Researcher: The target is a serine/threonine protein phosphatase from Rhodospirillales: MATAHSEVFGRLEWARRVWCLGAIHADLARLTGVHDALAARLRPGDRLVYLGNMIGHGPAAVDTIDELLAFRRHFLALPGMEPWDIVHLRGAQEEMWTKLAQLQFAPNPREVLAWMIGQGVGATIRSYGIDPDSGFGHCRDGVLAITRWTARLMQAVHDRPGHDEILSGLRRYATTGPAGLLFVNAGLDTGRPLSEQRDTFWWGSGTGFPAEGPAYGDFRLIVRGFDRAGGGPRLGPHRATVDGGCGFGGKLVAACFEPDGTVADWLEI

The starting nanobody, numbered sequentially along its chain, is: QVQLVESGGGLVQVGGSLRLSCVVSGSNFVGNIVGWYRQAPGKRREMVADINPFDDTDYAGSVKGRFTISRDNAKKTSYLQMNNVKPEDTGVYYCRLYFEGDYWGQGTQVTVSS

The two are predicted to dock like this:
């Protein structure tokens, strides 16, 4: 049953094709455009993966999550689609959002908050109707004040139908299985087995994600959704970057791969 | 100009202990992940441990339970406490600072002898 394996990774077994979207960073207009194009292109046997960093940096995080939920309903209404055929990956933006809910337990709450705001989380806080700078006063006033502030943030999330559900269902990676495709947010440490990666998927490896890099285990292709260096989309023999710089002035990329790694379709909006 | 300087390496007996230090200058230490990596002669560099801004830690299976990573934000320093060392722990140990950049130290040699 799907619940036994849903906590860690997305299973895309028997996919005919896998559509994936790179980092969105709360760019609602570009996401809507890609969803409109996908609605005309989805076929029986297709799967859909969002490669993380759906929120952060851009101003429209709440509306972006609403759009993700709406398209999920559309996708699941298509004939033959199952809940596990559409996967949302965790990225650094979603991880920092999760940690923000626990700010009272951070080792240096004020410094951690400042760092997260500078990493794009401030825009997400603001989209939920809260001034991100208001958290600094709470950090000064101590643990109880921080807890009241984070509770207000989490209540704002809870008040939006479906937001808790989508954010709690994020996967670390997705795969079509052995000798197939591996989907990640930003990268992984190729010196570790997949079972030992933990959070490298969104924090990344310092050696980068070179397009000419060797195969990782038996996988035909590793596909990532976010290039922190902003180098644009790239295709290599064992690596693909599906990131056009969305949220930073670039386009949102959606790519469709067959299980053998062949590019079946490619959108930039 | 980000600099990472490892220290504390040297010769240690099997079953003994050693503490490595990595002092960081010229960066936002708090907002980065600190990692320790090692490389034995003729082998690939491998992760040993890392610690993120939230103090979450992760360890390679080969060192879990024996090594402890920590950080002191006031001193901009990370420590790797190596206990119950084994011959396979021999190698050059590198400190790494990454997320808002990617920086490596020059390494410190650890040699485990019987």
């Amino acid at each position: 049953m799907a619940t036994a394996h849903s906590e860690v990774f997305g299973r895309l077994e028997w996919a005919r094709r896998v559509w994936c979207l790179g980092a969105i960073h709360a760019d609602l207009a570009r996401l809507t455009g890609v969803h409109d194009a996908l609605a005309a292109r989805l076929r029986p046997g297709d799967r859909l993966v969002y490669l993380g960093n759906m929120i952060g940096h851009g101003p429209a995080a709440v509306d972006t999550i609403d759009e993700l939920l709406a398209f999920r309903r559309h996708f699941l209404a298509l004939p033959g689609m199952e809940p596990w055929d559409i996967v949302h990956l965790r990225g650094a933006q979603e991880e920092m959002w999760t940690k923000l809910a626990q700010l009272q337990f951070a080792p240096n709450p004020r410094e951690v908050l400042a760092w997260m705001i500078g990493q794009g989380v401030g825009a997400t806080i603001r989209s939920y109707g809260i001034d991100p700078d208001s958290g600094f006063g709470h950090c000064r006033d101590g643990v109880l004040a921080i807890t009241r502030w984070t509770a207000r943030l989490m209540q704002a999330v809870h008040d939006r139908p479906g937001h808790d559900e989508i954010l709690s269902g994020l996967r670390r990676y997705a795969t079509t299985g052995p000798a197939g495709l591996l989907f990640v947010n930003a990268g992984l440490d190729t010196g570790r087995p997949l079972s030992e990666q933990r959070d490298t998927f969104w924090w990344g490896s310092g050696t980068g994600f070179p397009a000419e890099g060797p195969a990782y285990g038996d996988f035909r292709l590793i596909v990532r959704g976010f290039d922190r260096a902003g180098g644009g989309p790239r295709l290599g023999p064992h690596r693909a970057t599906v990131d056009g710089g969305c949220g930073f002035g670039g386009k949102l990329v959606a790519a469709c791969f067959e299980p053998d790694g062949t590019v079946a379709d490619w959108l930039e909006i | 100009q980000v600099q990472l300087v490892e220290s504390g390496g040297g010769l240690v007996q099997v079953g003994g202990s050693l503490r490595l230090s990595c002092v960081v200058s010229g960066s936002n230490f708090v907002g980065n992940i600190v990692g320790w990596y090692r490389q034995a002669p003729g082998k690939r560099r491998e992760m040993v441990a890392d610690i993120n801004p939230f103090d979450d830690t992760d360890y390679a299976g080969s060192v879990k339970g024996r090594f402890t990573i920590s950080r002191d934000n006031a001193k901009k320093t990370s420590y790797l406490q190596m206990n119950n060392v084994k011959p396979e722990d021999t190698g050059v140990y590198y400190c790494r600072l990454y997320f808002e950049g990617d920086y490596w130290g020059q390494g410190t040699q650890v040699t485990v002898s019987s």

Modeller: Every structure and outcome here is computed, and none is measured.

Researcher: The first variant puts glutamate in place of Pro53, a binder CDR2 residue that rests against the target's Trp115. Would you estimate that this improves, impairs or maintains binding?

Modeller: It likely impairs it severely. No reliable bound arrangement emerges, so the starting design remains the current lead. A charged group may be poorly tolerated beside that aromatic ring.

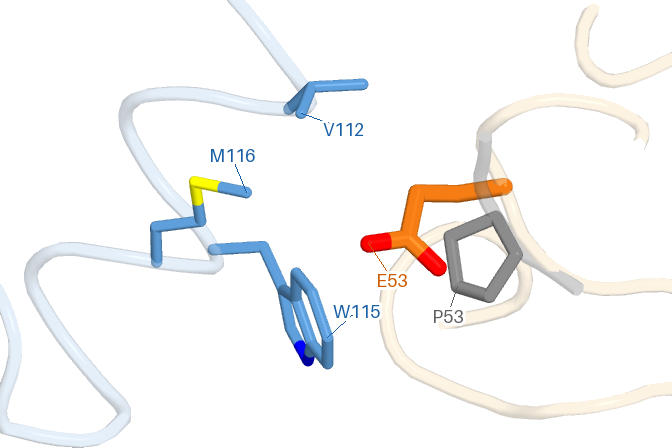
Glutamate (orange) replaces binder Pro53 (gray), with target Val112, Trp115 and Met116 in blue. Here and below, any dashes link polar atoms that lie close in one sampled model; the text goes by what most predictions agree on, which may be fewer bonds.

Researcher: Is binding impaired by that same glutamate together with threonine in place of Glu100, which hydrogen-bonds from CDR3 to target Trp115 and Gln119?

Modeller: Yes, predicted binding is far worse, again without a credible pose. Glutamate alone does that much, so threonine's effect is hidden.

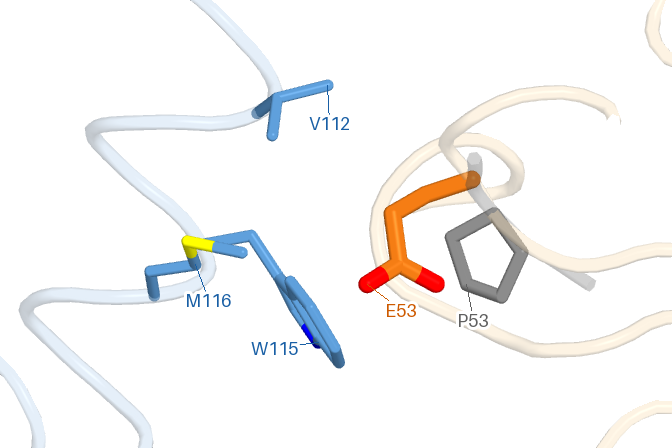
Glutamate replaces binder Pro53, shown with target Val112, Trp115 and Met116.

Researcher: Phe54 in CDR2 nestles among target Lys99, Val112, Trp115, Met116 and Trp203. With tyrosine in its place, does binding go down?

Modeller: Yes, it is predicted to drop. Tyrosine touches the same residues, so the contacts don't explain the loss. Perhaps its hydroxyl is costly to bury in this largely nonpolar pocket.

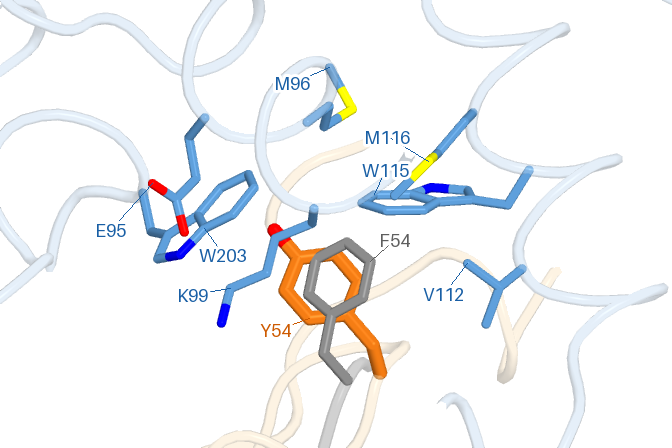
Tyrosine replaces binder Phe54 among target Lys99, Val112, Trp115, Met116 and Trp203.

Researcher: Take histidine in place of Asp58, plus threonine in place of Glu100. Asp58, in CDR2, forms salt bridges with target Arg192 and Arg198 but lies near the like-charged Asp199. Is this better, worse or the same as the current lead?

Modeller: Worse, by prediction. His58 lies against Arg198 and hydrogen-bonds to Asp199, but the salt bridges go. Thr100 loses the glutamate's hydrogen bonds and only grazes target Gln119. Either substitution could be responsible.

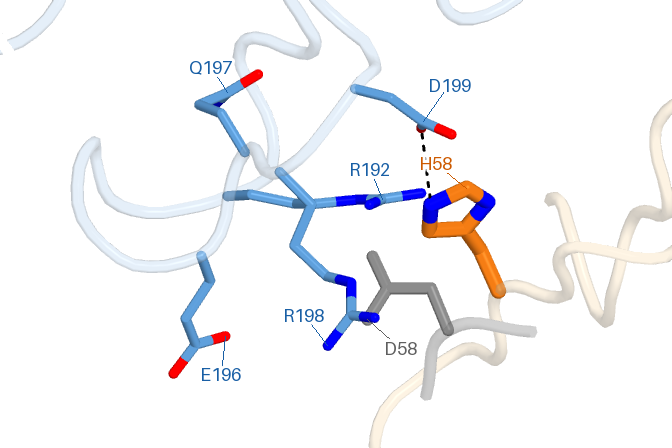
Histidine replaces binder Asp58 near target Arg192, Arg198 and Asp199.

Researcher: Asp55 in CDR2 touches target Pro107. Does glutamate in its place leave binding intact?

Modeller: Yes, predicted binding is essentially untouched. Glu55 keeps the charge and still meets Pro107, which suggests the extra length matters little. It is not carried forward.

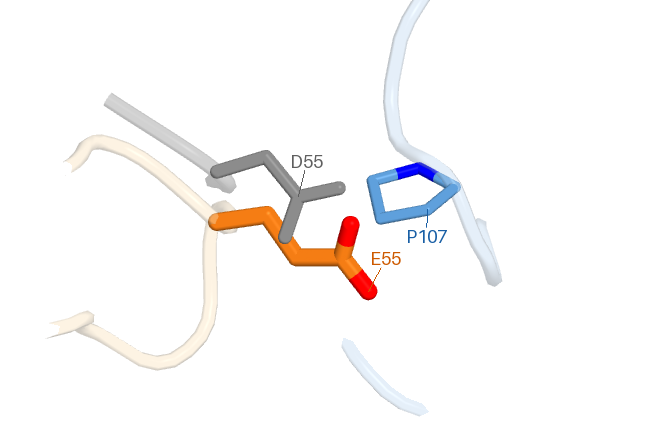
Glutamate replaces binder Asp55 beside target Pro107.

Researcher: What would you expect from histidine in place of Asp58 alone, at the position paired with the target's arginines?

Modeller: Probably no real change, so the current lead stays. Hydrogen bonds to target Arg198 and Asp199, with less charge repulsion, may offset the lost salt bridges. This points to Thr100 as the liability when the two are combined.

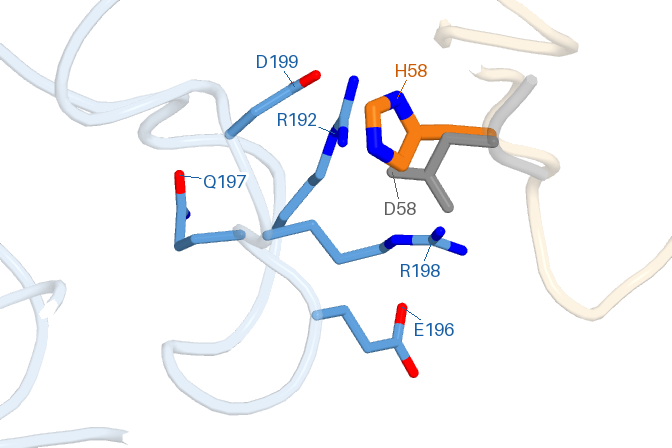
Histidine replaces binder Asp58, with target Arg192, Arg198 and Asp199 drawn.

Researcher: Now combine glutamate in place of Pro53, next to target Trp115, with histidine in place of the salt-bridging Asp58. What is your estimate?

Modeller: Binding is likely much impaired, and no pose can be trusted. Since histidine alone is tolerated, the glutamate is the probable cause.

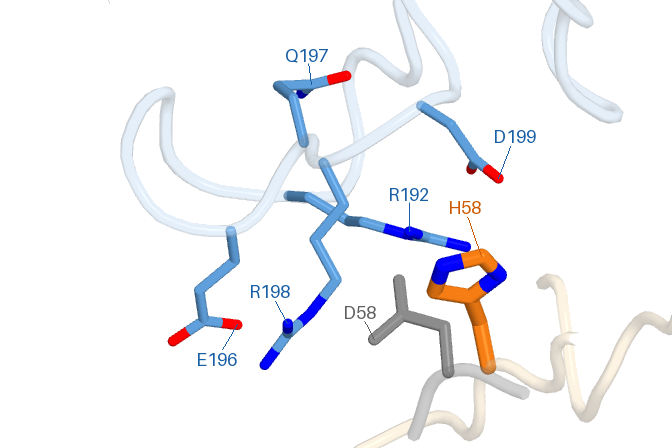
Histidine in place of binder Asp58 is shown with target Arg192, Arg198 and Asp199.

Researcher: Is binding impaired by tryptophan in place of Phe54, in the pocket that includes target Trp115 and Trp203?

Modeller: Yes, it is predicted to weaken. Trp54 keeps target Lys99, Val112 and Met116, but trades both tryptophans for Gln102, Leu103 and Ala106. The larger ring apparently cannot sit where phenylalanine does.

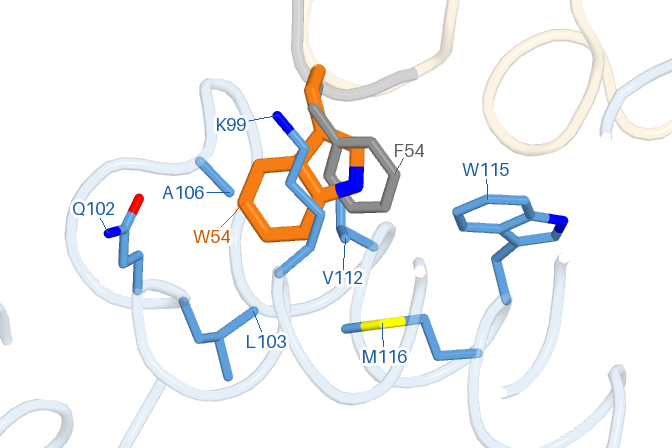
Tryptophan replaces binder Phe54, with target Lys99, Gln102, Leu103, Ala106 and Trp115 drawn.

Researcher: Asn32 in CDR1 makes no lasting contact with the target. With methionine in its place, does binding go down?

Modeller: No, predicted binding goes up instead, and this variant becomes the current lead. Met32 has no consistent target contact either. Elsewhere, framework Asn73 gains a hydrogen bond to target Asn108, while binder Gly31 loses its backbone bond to Trp115 and binder Phe99 leaves Gln119. These shifts don't clearly explain the gain, though methionine may alter how the loop settles.

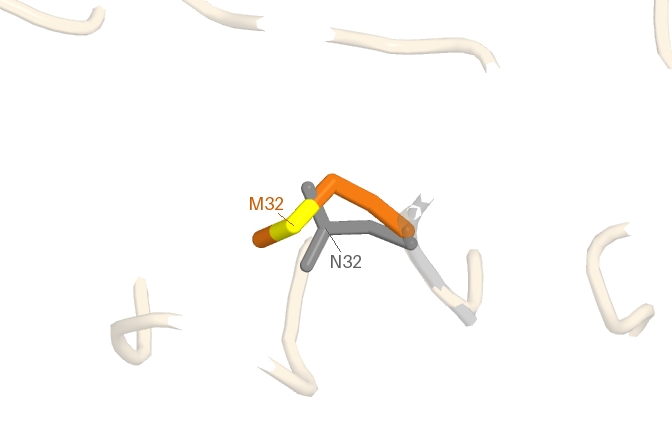
Methionine replaces binder Asn32, with no target residue near enough to draw.

Researcher: Next come proline in place of Ile33, which leans from CDR1 on target Trp203, and leucine in place of the pocket residue Phe54. Better, worse or the same?

Modeller: Far worse than the current lead, as modelled. Pro33 no longer holds against the target, and Leu54 keeps Lys99, Met116 and Trp203 but loses Val112 and Trp115. Reduced hydrophobic packing is a plausible cause, but the two effects cannot be separated.

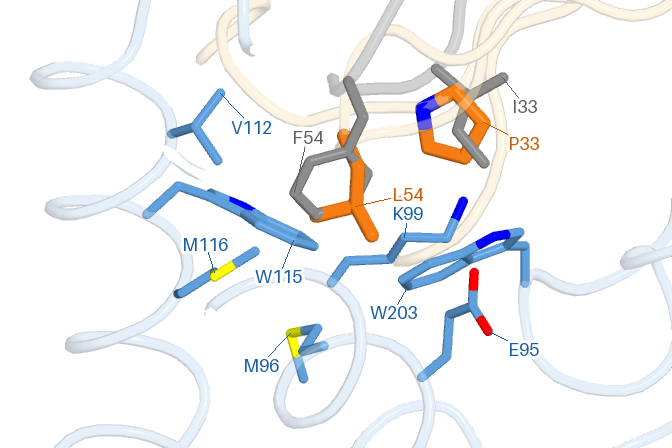
Proline and leucine replace binder Ile33 and Phe54, shown with target Lys99, Val112, Trp115, Met116 and Trp203.

Researcher: Val30 in CDR1 touches target Glu111, and Phe99 in CDR3 lies against target Trp115, Trp203 and Arg228. Do isoleucine in place of Val30 and tyrosine in place of Phe99 leave binding intact?

Modeller: Yes, and they are predicted to improve it, so both join Met32 in the current lead. Each keeps those neighbours, and Tyr99 adds a backbone-mediated hydrogen bond with Arg228. That bond or isoleucine's extra bulk could help, but neither substitution is assessed alone.

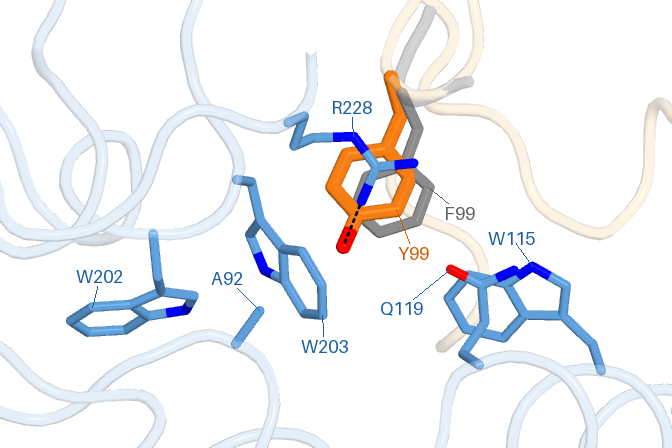
Tyrosine replaces binder Phe99 near target Trp115, Trp203 and Arg228.

Researcher: In this background, Asp58 still pairs with target Arg192 and Arg198. What would you expect histidine in its place to do to binding strength?

Modeller: Probably nothing, and aspartate is retained. His58 rests on Arg198 and hydrogen-bonds to it, which may again compensate for the salt bridges.

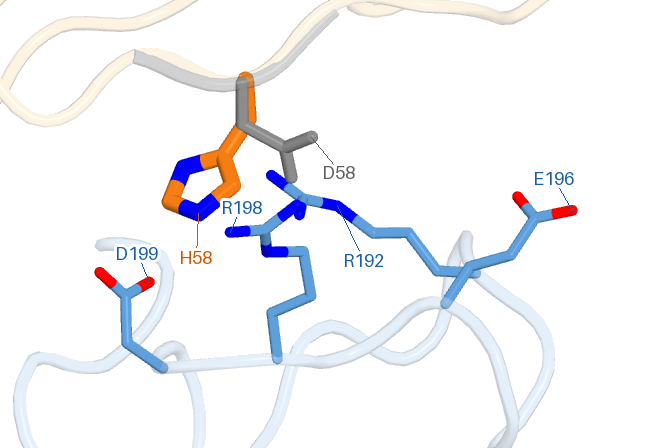
Histidine replaces binder Asp58 beside target Arg192, Glu196, Arg198 and Asp199.

Researcher: How would you estimate the effect of glutamine in place of Ile30, which sits against target Glu111?

Modeller: It likely impairs binding, so isoleucine stays. Gln30 only brushes Glu111, and binder Asn73 loses its hydrogen bond to target Asn108. A branched, nonpolar side chain may sit more snugly here than a flexible, polar one.

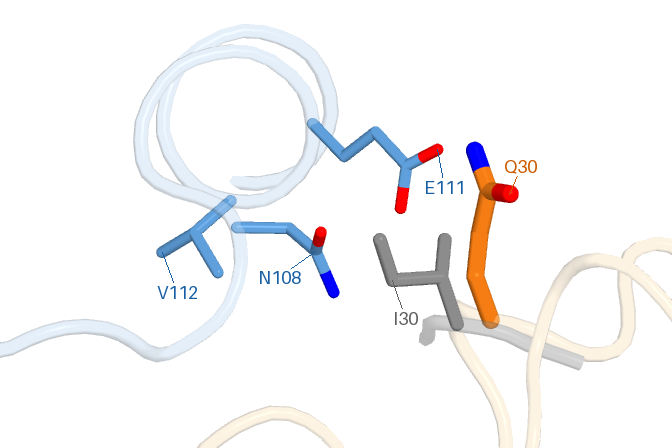
Glutamine replaces binder Ile30 near target Asn108, Glu111 and Val112.

Researcher: Is binding impaired by phenylalanine in place of Pro53, which still touches target Trp115?

Modeller: Not at all. It is predicted to strengthen, and the substitution is kept. Phe53 reaches both Trp115 and Trp203, while binder Asn52 gains a hydrogen bond to target Asp199. An aromatic ring probably suits these tryptophans, which suggests that glutamate's problem is its charge more than the loss of proline.

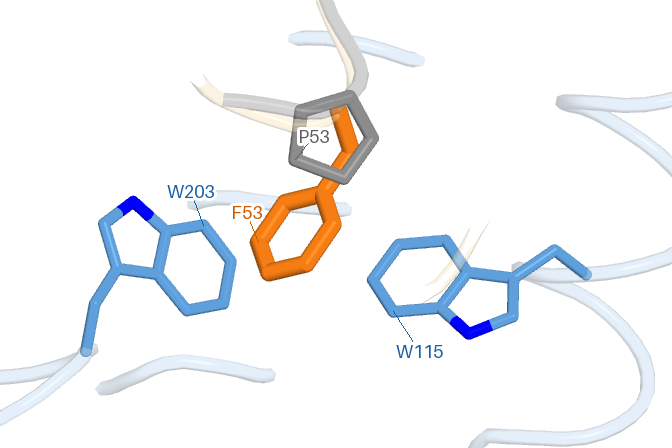
Phenylalanine replaces binder Pro53 beside target Trp115 and Trp203.

Researcher: Which design is best overall?

Modeller: That last variant, carrying Ile30, Met32, Phe53 and Tyr99, is predicted to be far better than the start, with a confidently modelled interface: QVQLVESGGGLVQVGGSLRLSCVVSGSNFIGMIVGWYRQAPGKRREMVADINFFDDTDYAGSVKGRFTISRDNAKKTSYLQMNNVKPEDTGVYYCRLYYEGDYWGQGTQVTVSS

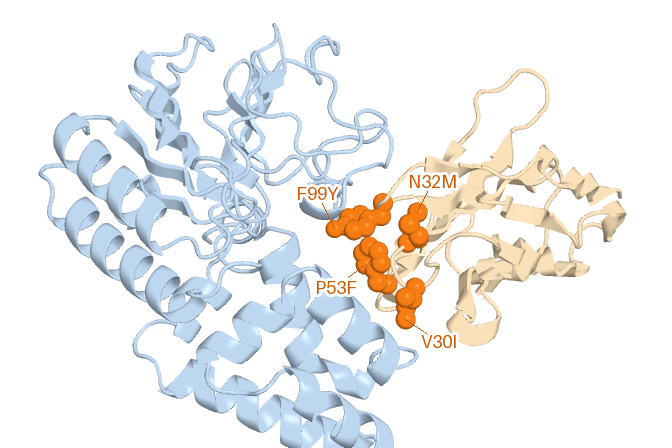
The whole final complex shows the target in pale blue, the binder in pale orange and the substituted side chains as orange spheres.

Researcher: What does this target want from a binder?

Modeller: The predictions favor aromatic and nonpolar packing around its Trp115 and Trp203. On the binder, that means phenylalanine at 53 and 54, supported by Ile33. They also favor isoleucine at 30 together with tyrosine at 99, facing target Glu111 and Arg228 respectively, and methionine at 32, probably for an indirect reason.

Around that core, binder Asp56 pairs with target Lys99, and Asp58 with Arg192 and Arg198. There is some latitude here, since 58 accepts histidine and 55 accepts glutamate. The predictions argue against glutamate at 53, tyrosine or tryptophan at 54, glutamine at 30, proline at 33 combined with leucine at 54, and probably threonine at 100.